# Editing a minibinder against superoxide dismutase

Target, superoxide dismutase: MSKSTFEVHWGKHHRTYVNNLNNQIQGKDLESKSLEEIVKATWNGGSPSPEFNNAAQSWNHKFFWHSMKPGGGGEPSGELKSAIEKDFGSIEDFKKEFSTAGATQFGSGWAWLVKDGDKLKVIKTPNAETPLASGAGVPLLTMDVWEHAYYLDVQNRRPDYIKTFLGELVNWDAVAERFASA

Starting binder: QNELEELYEARWEAFMLIIELRVRGDKEEFKRFFKRFWKIIRAIEDDPDDFDEHMEELEEMEREVRKALEQ

Structure prediction before any mutation:
Amino acid sequence: MSKSTFEVHWGKHHRTYVNNLNNQIQGKDLESKSLEEIVKATWNGGSPSPEFNNAAQSWNHKFFWHSMKPGGGGEPSGELKSAIEKDFGSIEDFKKEFSTAGATQFGSGWAWLVKDGDKLKVIKTPNAETPLASGAGVPLLTMDVWEHAYYLDVQNRRPDYIKTFLGELVNWDAVAERFASA
Amino acid sequence: QNELEELYEARWEAFMLIIELRVRGDKEEFKRFFKRFWKIIRAIEDDPDDFDEHMEELEEMEREVRKALEQ
């Protein structure tokens, strides 16, 4: 079954997290909690419980899918646009900073736009870490920069992927809704 | 569980192939396939247990994307 040079194993990692989490919480108090509650409850101030990685990766990936839409990309509007311009200087400067975060995250990880109090920031996190749990800010946008050697070796895709995400995929309406509720 | 795992893997595989369309400059095919992919993503969230239907849709779309990439 090795007929494709473009075989992608991204779903395999997400799938593993969901299965592992379900097995870990079966019969425990955590089983009655929402995924978001589990992520927060298991971070333990940077000393995470065994369930954290699977819960956080499950949450991060779901948030990622909801950060995109058909006809996405382009620029934000309204108060979100004004906030980005205030805190980054311009939409283009924001996109440069976000792209740099995505391009420079070593190994598996995430680039984020967060709201920390009244200030917007770009951060990057390794592996399963997430601002949802750490308190680095309220998550508004994320981009998965999962690095698989066999995938990246074939196509050198990270820079082109980031460009496509920002230019064509970002669901700015979702980001604006999250901003308004933050 | 195995069916859900296979579904999520197929979803990621389709996503990255659609990205390849855009990277190669097939912007109109990229838009068409991503819109179709996005509807499948939402359908999975609405009814994740309908594995056979979702898998069939993803597999059909993946075959069409691979055919488009051969152009």
């Amino acid at each position: 079954m090795s007929k494709s040079t473009f075989e992608v194993h991204w779903g395999k990692h997400h799938r593993t997290y969901v299965n592992n989490l379900n097995n870990q919480i079966q019969g425990k108090d955590l089983e009655s909690k929402s995924l978001e509650e589990i992520v927060k409850a298991t971070w333990n101030g940077g000393s995470p419980s065994p369930e954290f990685n699977n819960a956080a990766q499950s949450w991060n990936h779901k948030f990622f899918w909801h950060s995109m839409k058909p006809g996405g990309g382009g620029e934000p509007s309204g108060e979100l646009k004004s906030a980005i311009e205030k805190d980054f200087g311009s939409i283009e400067d924001f996109k440069k900073e976000f792209s740099t975060a995505g391009a420079t995250q070593f190994g598996s990880g995430w680039a984020w736009l967060v709201k920390d109090g009244d200030k917007l920031k770009v951060i990057k996190t390794p592996n399963a870490e997430t601002p949802l749990a750490s308190g680095a800010g309220v998550p508004l946008l994320t981009m998965d920069v999962w690095e698989h050697a066999y995938y990246l070796d074939v196509q050198n895709r990270r820079p082109d992927y980031i460009k496509t995400f920002l230019g064509e995929l970002v669901n700015w309406d979702a980001v604006a809704e999250r901003f308004a509720s933050a | 569980q195995n069916e859900l795992e296979e579904l999520y893997e197929a979803r990621w595989e389709a996503f990255m192939l659609i990205i390849e369309l855009r990277v190669r400059g097939d912007k109109e095919e990229f838009k068409r396939f991503f819109k179709r992919f996005w509807k499948i993503i939402r359908a999975i969230e609405d009814d994740p247990d309908d594995f056979d239907e979702h898998m069939e849709e993803l597999e059909e779309m993946e075959r069409e994307v691979r055919k488009a990439l051969e152009q």

The site is mostly helical. The 71-residue binder lays helix 1 across target W10, F64, W65 and Y161, and helix 2 against target K69, P70 and L169. All structures and outcomes here come from computational predictions of the interface, not from measurements.

Each mutant is built on the incumbent, the best design so far, and compared with it. Edits always name binder residues.

## Helix 2 and its neighbours on helix 1

The first mutant is F30→L + F34→M. In helix 2, F30 rests on target T164, E168 and L169, and F34 on target K69, P70 and L169. This variant is predicted to bind far less favorably than the incumbent. No reliable pose emerges. Both replacements are hydrophobic, so this patch may need the shape of an aromatic ring.

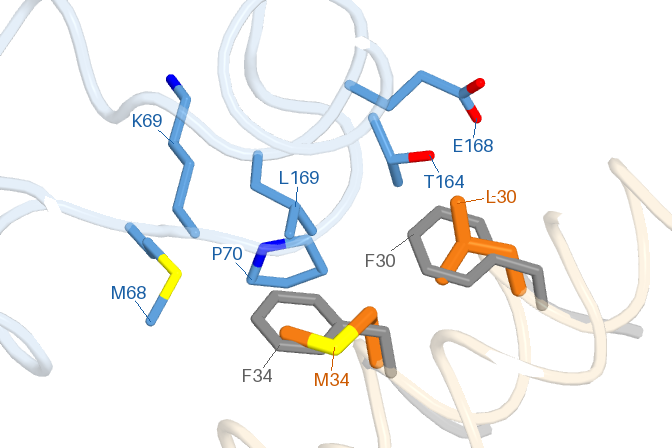
F30→L + F34→M near target P70, E168 and L169, with old side chains gray, new ones orange and target residues blue. In every panel, a dashed line is a polar contact in that particular model; the discussion ignores those that don't recur across predictions.

R11→G + E20→M changes helix 1, where R11 leans on target W65 and E20 forms a salt bridge with target R157. Predicted binding is about on par with the incumbent's, and the incumbent stays. G11 only grazes W65, M20 meets target M1 and V154, and binder W12 gains a hydrogen bond to target D144. These gains may offset the losses.

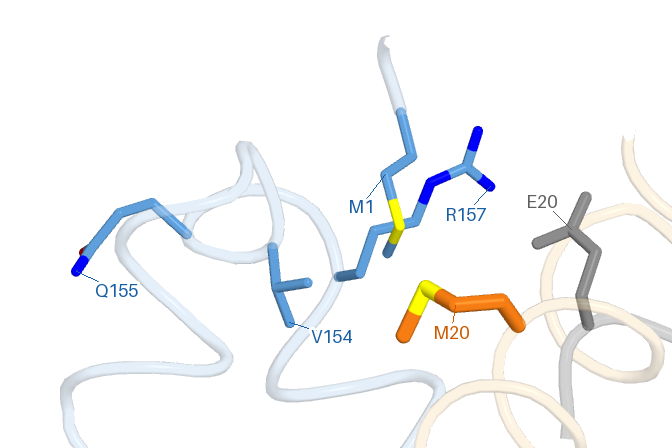
E20→M near target M1, V154 and R157.

R22→Q + F34→Q alters F34 along with R22, which lies against target T164 and salt-bridges to target E168. Predicted affinity moves sharply downward. Q22 keeps only T164, Q34 hydrogen-bonds to the backbone of target G71, and binder F30 loses target L169. A hydrogen bond seems a poor trade for the lost packing and charge pairing.

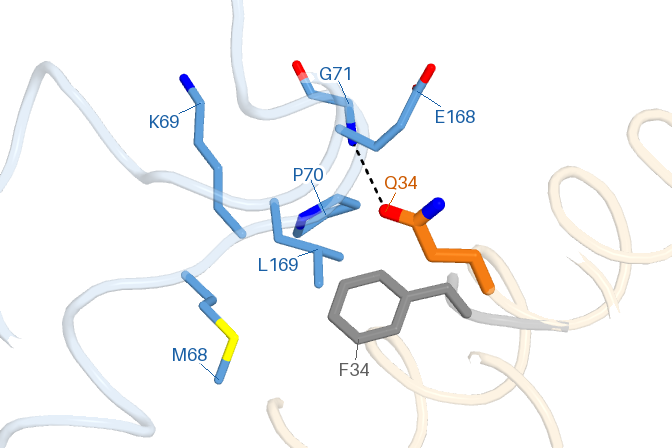
F34→Q near target P70, G71 and L169.

F34→P + E45→K pairs the same phenylalanine with E45, which hydrogen-bonds to target H66. With these in place, the modelled target is engaged far worse, and no dependable pose appears. Proline removes the ring and probably disrupts helix 2, though the charge reversal could also contribute.

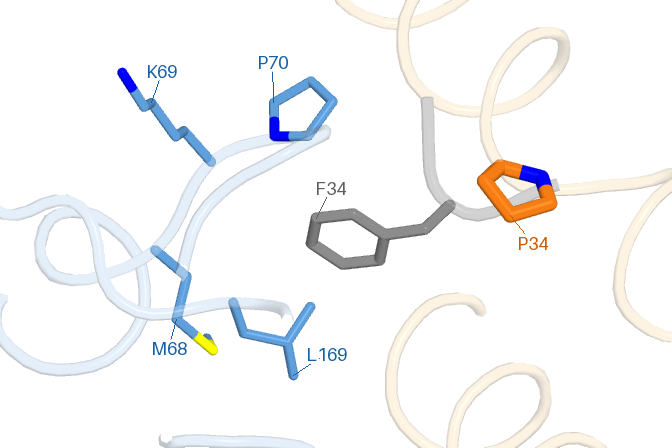
F34→P near target K69, P70 and L169.

Q1→L + R22→H changes the binder's tip, which just brushes target N22, and the arginine paired with target E168. The simulated complex is about as favorable as the incumbent's, so neither edit is kept. L1 skims target T16, while H22 packs against and hydrogen-bonds to target T164 and E168, apparently standing in for the salt bridge.

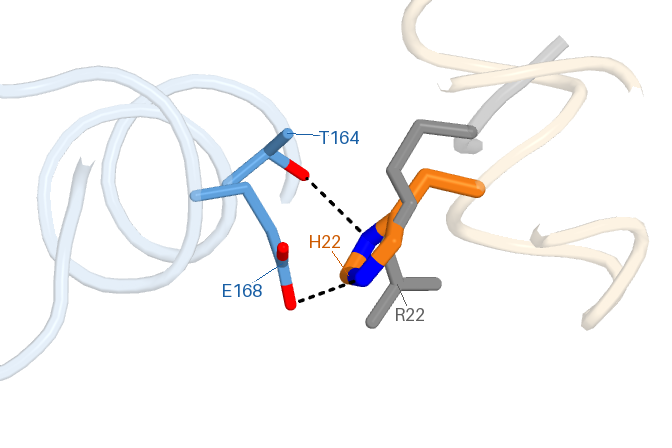
R22→H near target T164 and E168.

R22→G + F34→R edits the contacts with target E168 and P70 together. Computed binding is far weaker than the incumbent's, with no trustworthy pose. Glycine offers E168 no side chain, and arginine puts a positive charge near target K69. Either could be responsible.

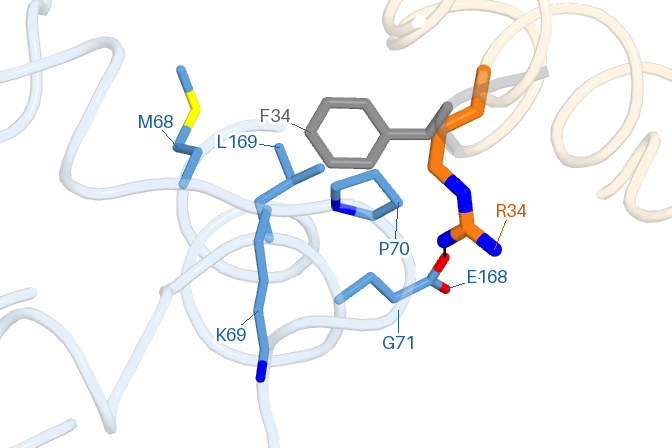
F34→R near target K69, P70 and L169.

R22→D + F30→L changes two residues that share target T164 and E168. Predicted affinity falls steeply, and the binder finds no convincing pose. Aspartate probably repels E168, but F30→L also appeared in an earlier large loss, so the blame is uncertain.

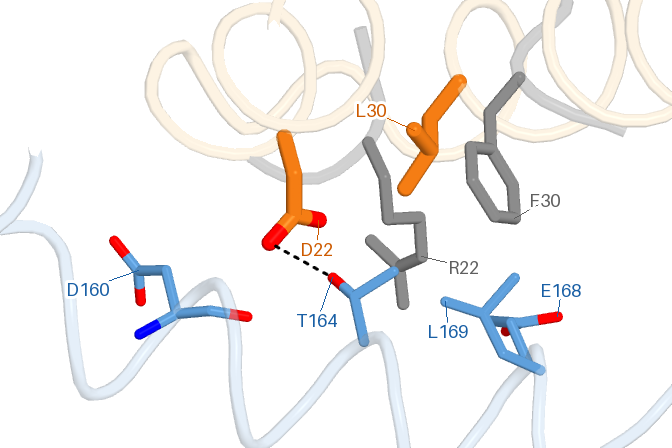
R22→D + F30→L near target T164, E168 and L169.

## The rim and the central contacts

R36→L + D49→E edits helix 2 and the following loop, at positions with no steady target contact. The modelled target is engaged better than by the incumbent, and both edits are carried forward. Neither new residue holds a contact, but the pose shifts and binder F51 reaches target H14. The benefit looks indirect, and the contacts do not reveal which edit causes it.

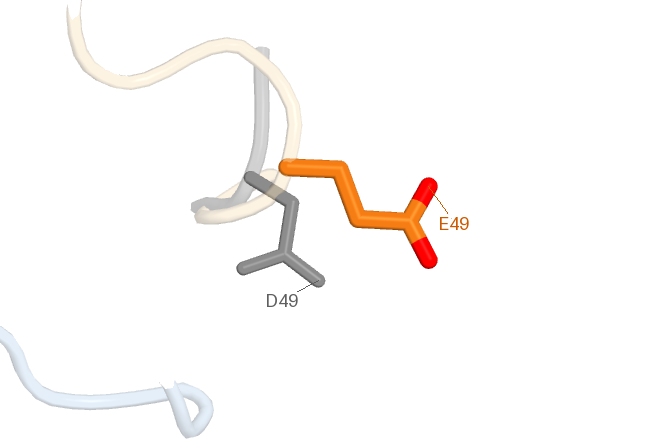
D49→E, with no target residue close enough to draw.

In M16→R + F30→D, the methionine now rests on target Y161, while F30 retains its patch around target L169. In simulations, this variant is expected to bind far less favorably. The pose is different, with R16 grazing target W10 and D30 making no lasting contact. Charges probably suit these packing positions poorly, especially an acid near target E168.

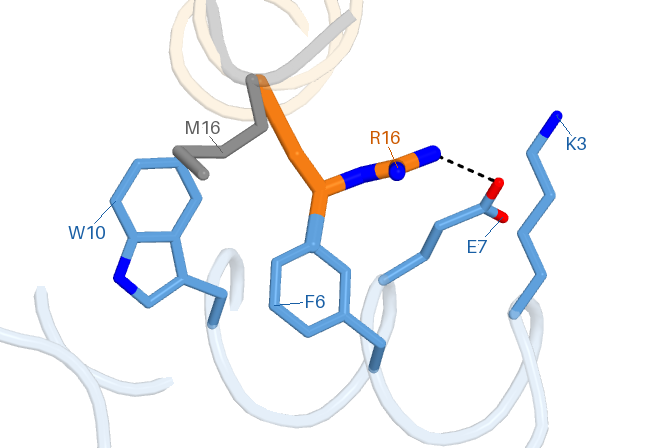
M16→R near target F6, E7 and W10, with the old binder laid onto the new pose.

E9→L + F30→L combines F30 with a glutamate that now only brushes target H148. Predicted binding is far weaker, and no reliable pose is found. F30→L has now accompanied large losses with three different partners, which suggests, without isolating it, that leucine cannot replace this ring.

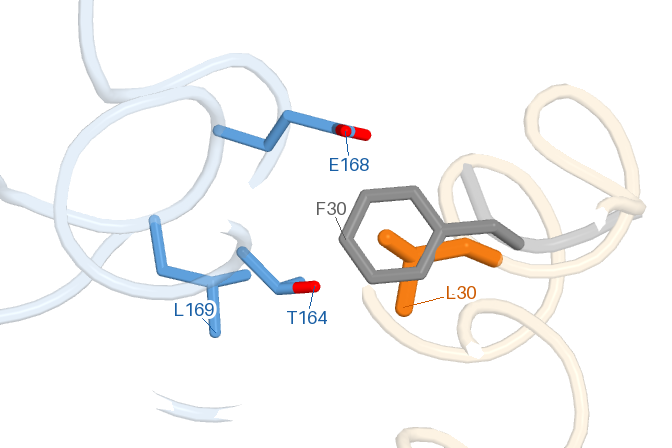
F30→L near target T164, E168 and L169.

E5→Q + F15→T changes E5, now without a steady contact, and F15, which nestles among target F64, W65, M68, Y161 and L169. Computed affinity moves far downward. T15 keeps only M68, although Q5 picks up target V18, S58 and K62 in a shifted pose. Threonine is probably too small to fill this hydrophobic pocket.

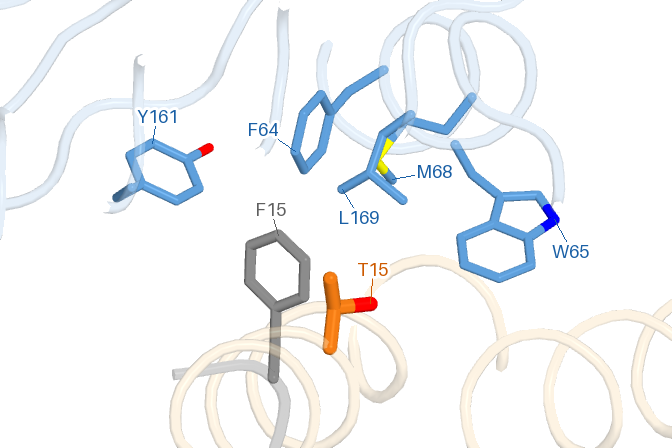
F15→T near target F64, W65, M68, Y161 and L169.

M16→I + V23→Y edits the residues lying on target Y161 and D160, respectively. The target is predicted to be engaged worse than by the incumbent. Y23 still meets D160, but I16 has no steady partner. Branched isoleucine may lack methionine's flexible reach.

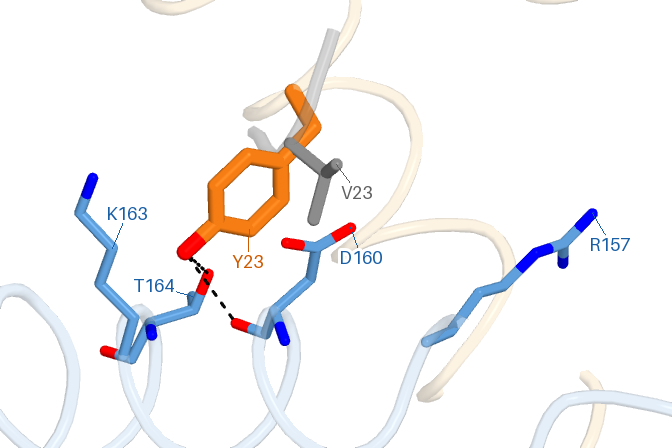
V23→Y near target R157, D160 and T164.

## Helices 1 and 3 on the aromatic surface

W12→F + D46→E changes a tryptophan packed against target F64, D144, W146 and Y161, plus an aspartate with no steady contact. This variant is predicted to bind more favorably, and it becomes the incumbent. F12 keeps those partners except W146, and E46 remains uninvolved. Binder L7 gains target Y17, while binder A10 and L58 gain target W10. The smaller ring may let the helices settle differently, though the edits are not tested apart.

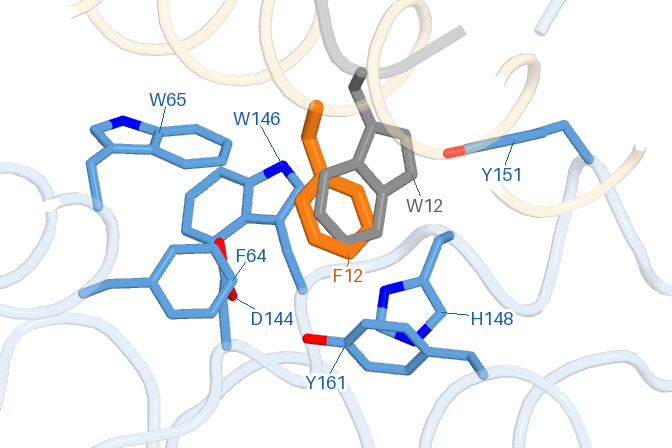
W12→F near target F64, D144, W146 and Y161.

R11→Q + F12→I edits that new ring and an arginine that now skims target Y17, H61 and W65. Modelled binding is weaker than the incumbent's. Q11 grazes W65, and I12 moves to target W10, G11 and W65, while binder L4, L7 and Y8 lose contacts. Isoleucine may be unable to anchor the helix as a flat ring does.

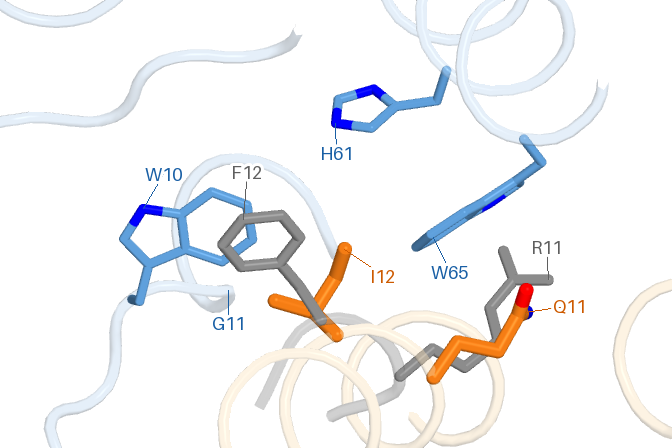
R11→Q + F12→I near target W10, G11 and W65, with the old binder laid onto the new pose.

E9→V + L58→M changes E9, now hydrogen-bonded to target W146, and L58, which sits on target W10. Predicted affinity moves downward. M58 keeps W10, but V9 has no stable contact, and binder L4, L7 and Y8 again lose partners. The missing hydrogen bond is a plausible cause.

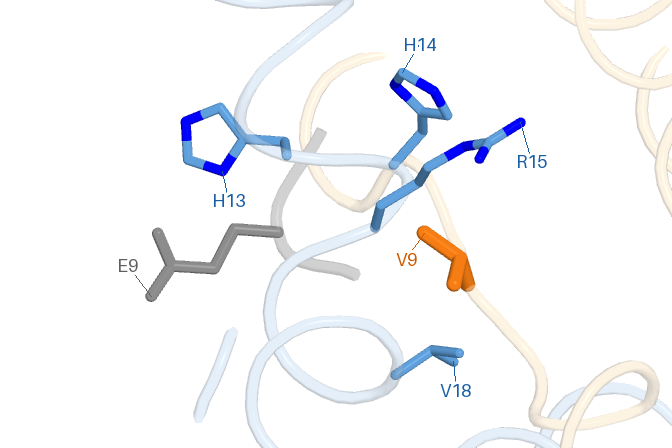
E9→V near target H13, H14 and R15, with the old binder laid onto the new pose.

L7→H + F12→Y alters the leucine on target Y17 and the ring on target F64, D144 and Y161. The modelled target is engaged less well. H7 makes no steady contact, and Y12 keeps D144 but trades F64 and Y161 for target W65. Added polarity at either position may unsettle helix 1.

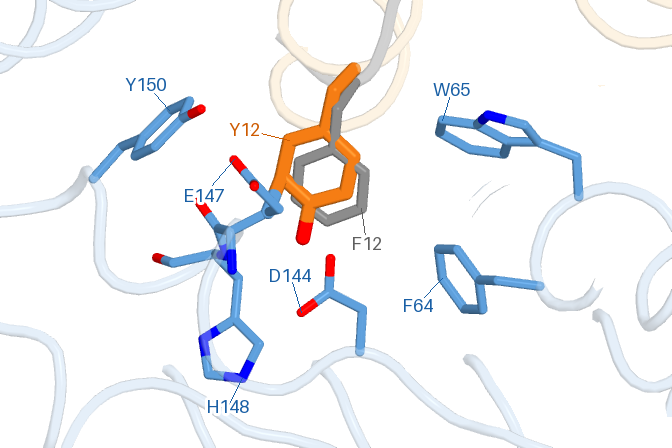
F12→Y near target F64, W65 and D144, with the old binder laid onto the new pose.

F15→E + E20→S changes the ring in the pocket around target F64 and the salt bridge to target R157. This variant is computed to bind far less favorably and has no dependable pose. An earlier mutant tolerated losing E20, so a charge in the hydrophobic pocket is the likelier culprit.

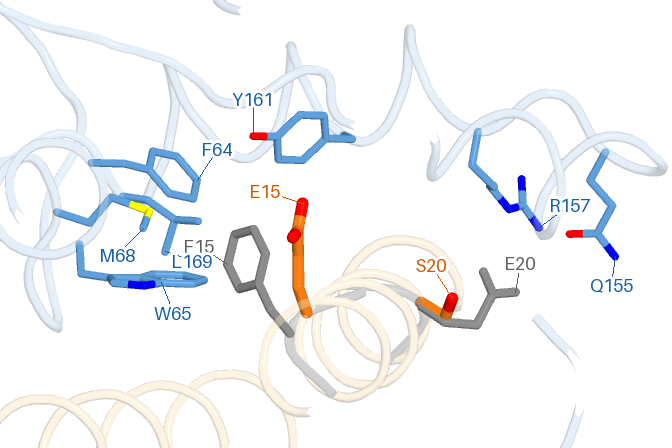
F15→E + E20→S near target F64, W65 and R157, with the variant laid onto the earlier design's pose.

R11→K + D52→Y edits the arginine skimming target W65 and a helix 3 aspartate touching target H14. Predicted binding is stronger than the incumbent's, and both edits are kept. K11 packs against W65, and Y52 covers target F6, W10 and G11. Binder E3, L4 and E6 gain target K12, T16 and H13, respectively, although some helix 1 contacts are lost. The added aromatic packing probably helps, but lysine may share the credit.

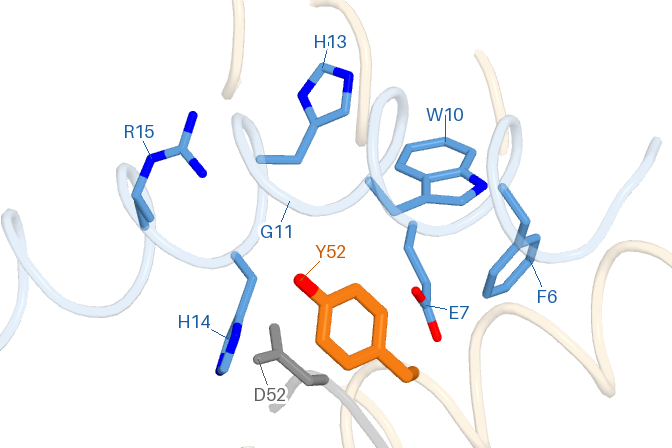
D52→Y near target F6, W10, G11 and H14.

## The whole interface

That mutant is the best design overall, carrying R11→K + W12→F + R36→L + D46→E + D49→E + D52→Y. Its interface is confidently modelled, and its predicted binding is far better than the starting binder's.

Final binder: QNELEELYEAKFEAFMLIIELRVRGDKEEFKRFFKLFWKIIRAIEEDPEDFYEHMEELEEMEREVRKALEQ

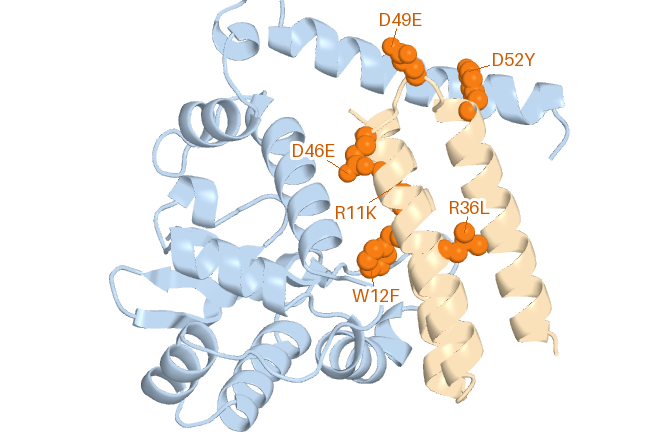
The final complex, with the target pale blue, the binder pale orange and side chains that differ from the start as orange spheres.

The predictions favor an aromatic core: binder F15 in the pocket formed by target F64, W65, M68, Y161 and L169, with binder F30 and F34 flanking L169. Every mutant replacing one of these rings fares far worse, though each also carries a second edit.

Around that core, they favor phenylalanine at binder position 12, methionine at 16 against target Y161, lysine at 11 against target W65, and tyrosine at 52 over target F6 and W10. Position 22 appears to want a hydrogen-bond donor for target E168, such as arginine or histidine, while the salt bridge at 20 seems negotiable.

The changes to avoid, on these predictions, are smaller or charged residues in the aromatic core, acids facing target E168, proline within helix 2, and β-branched residues at binder positions 12 and 16.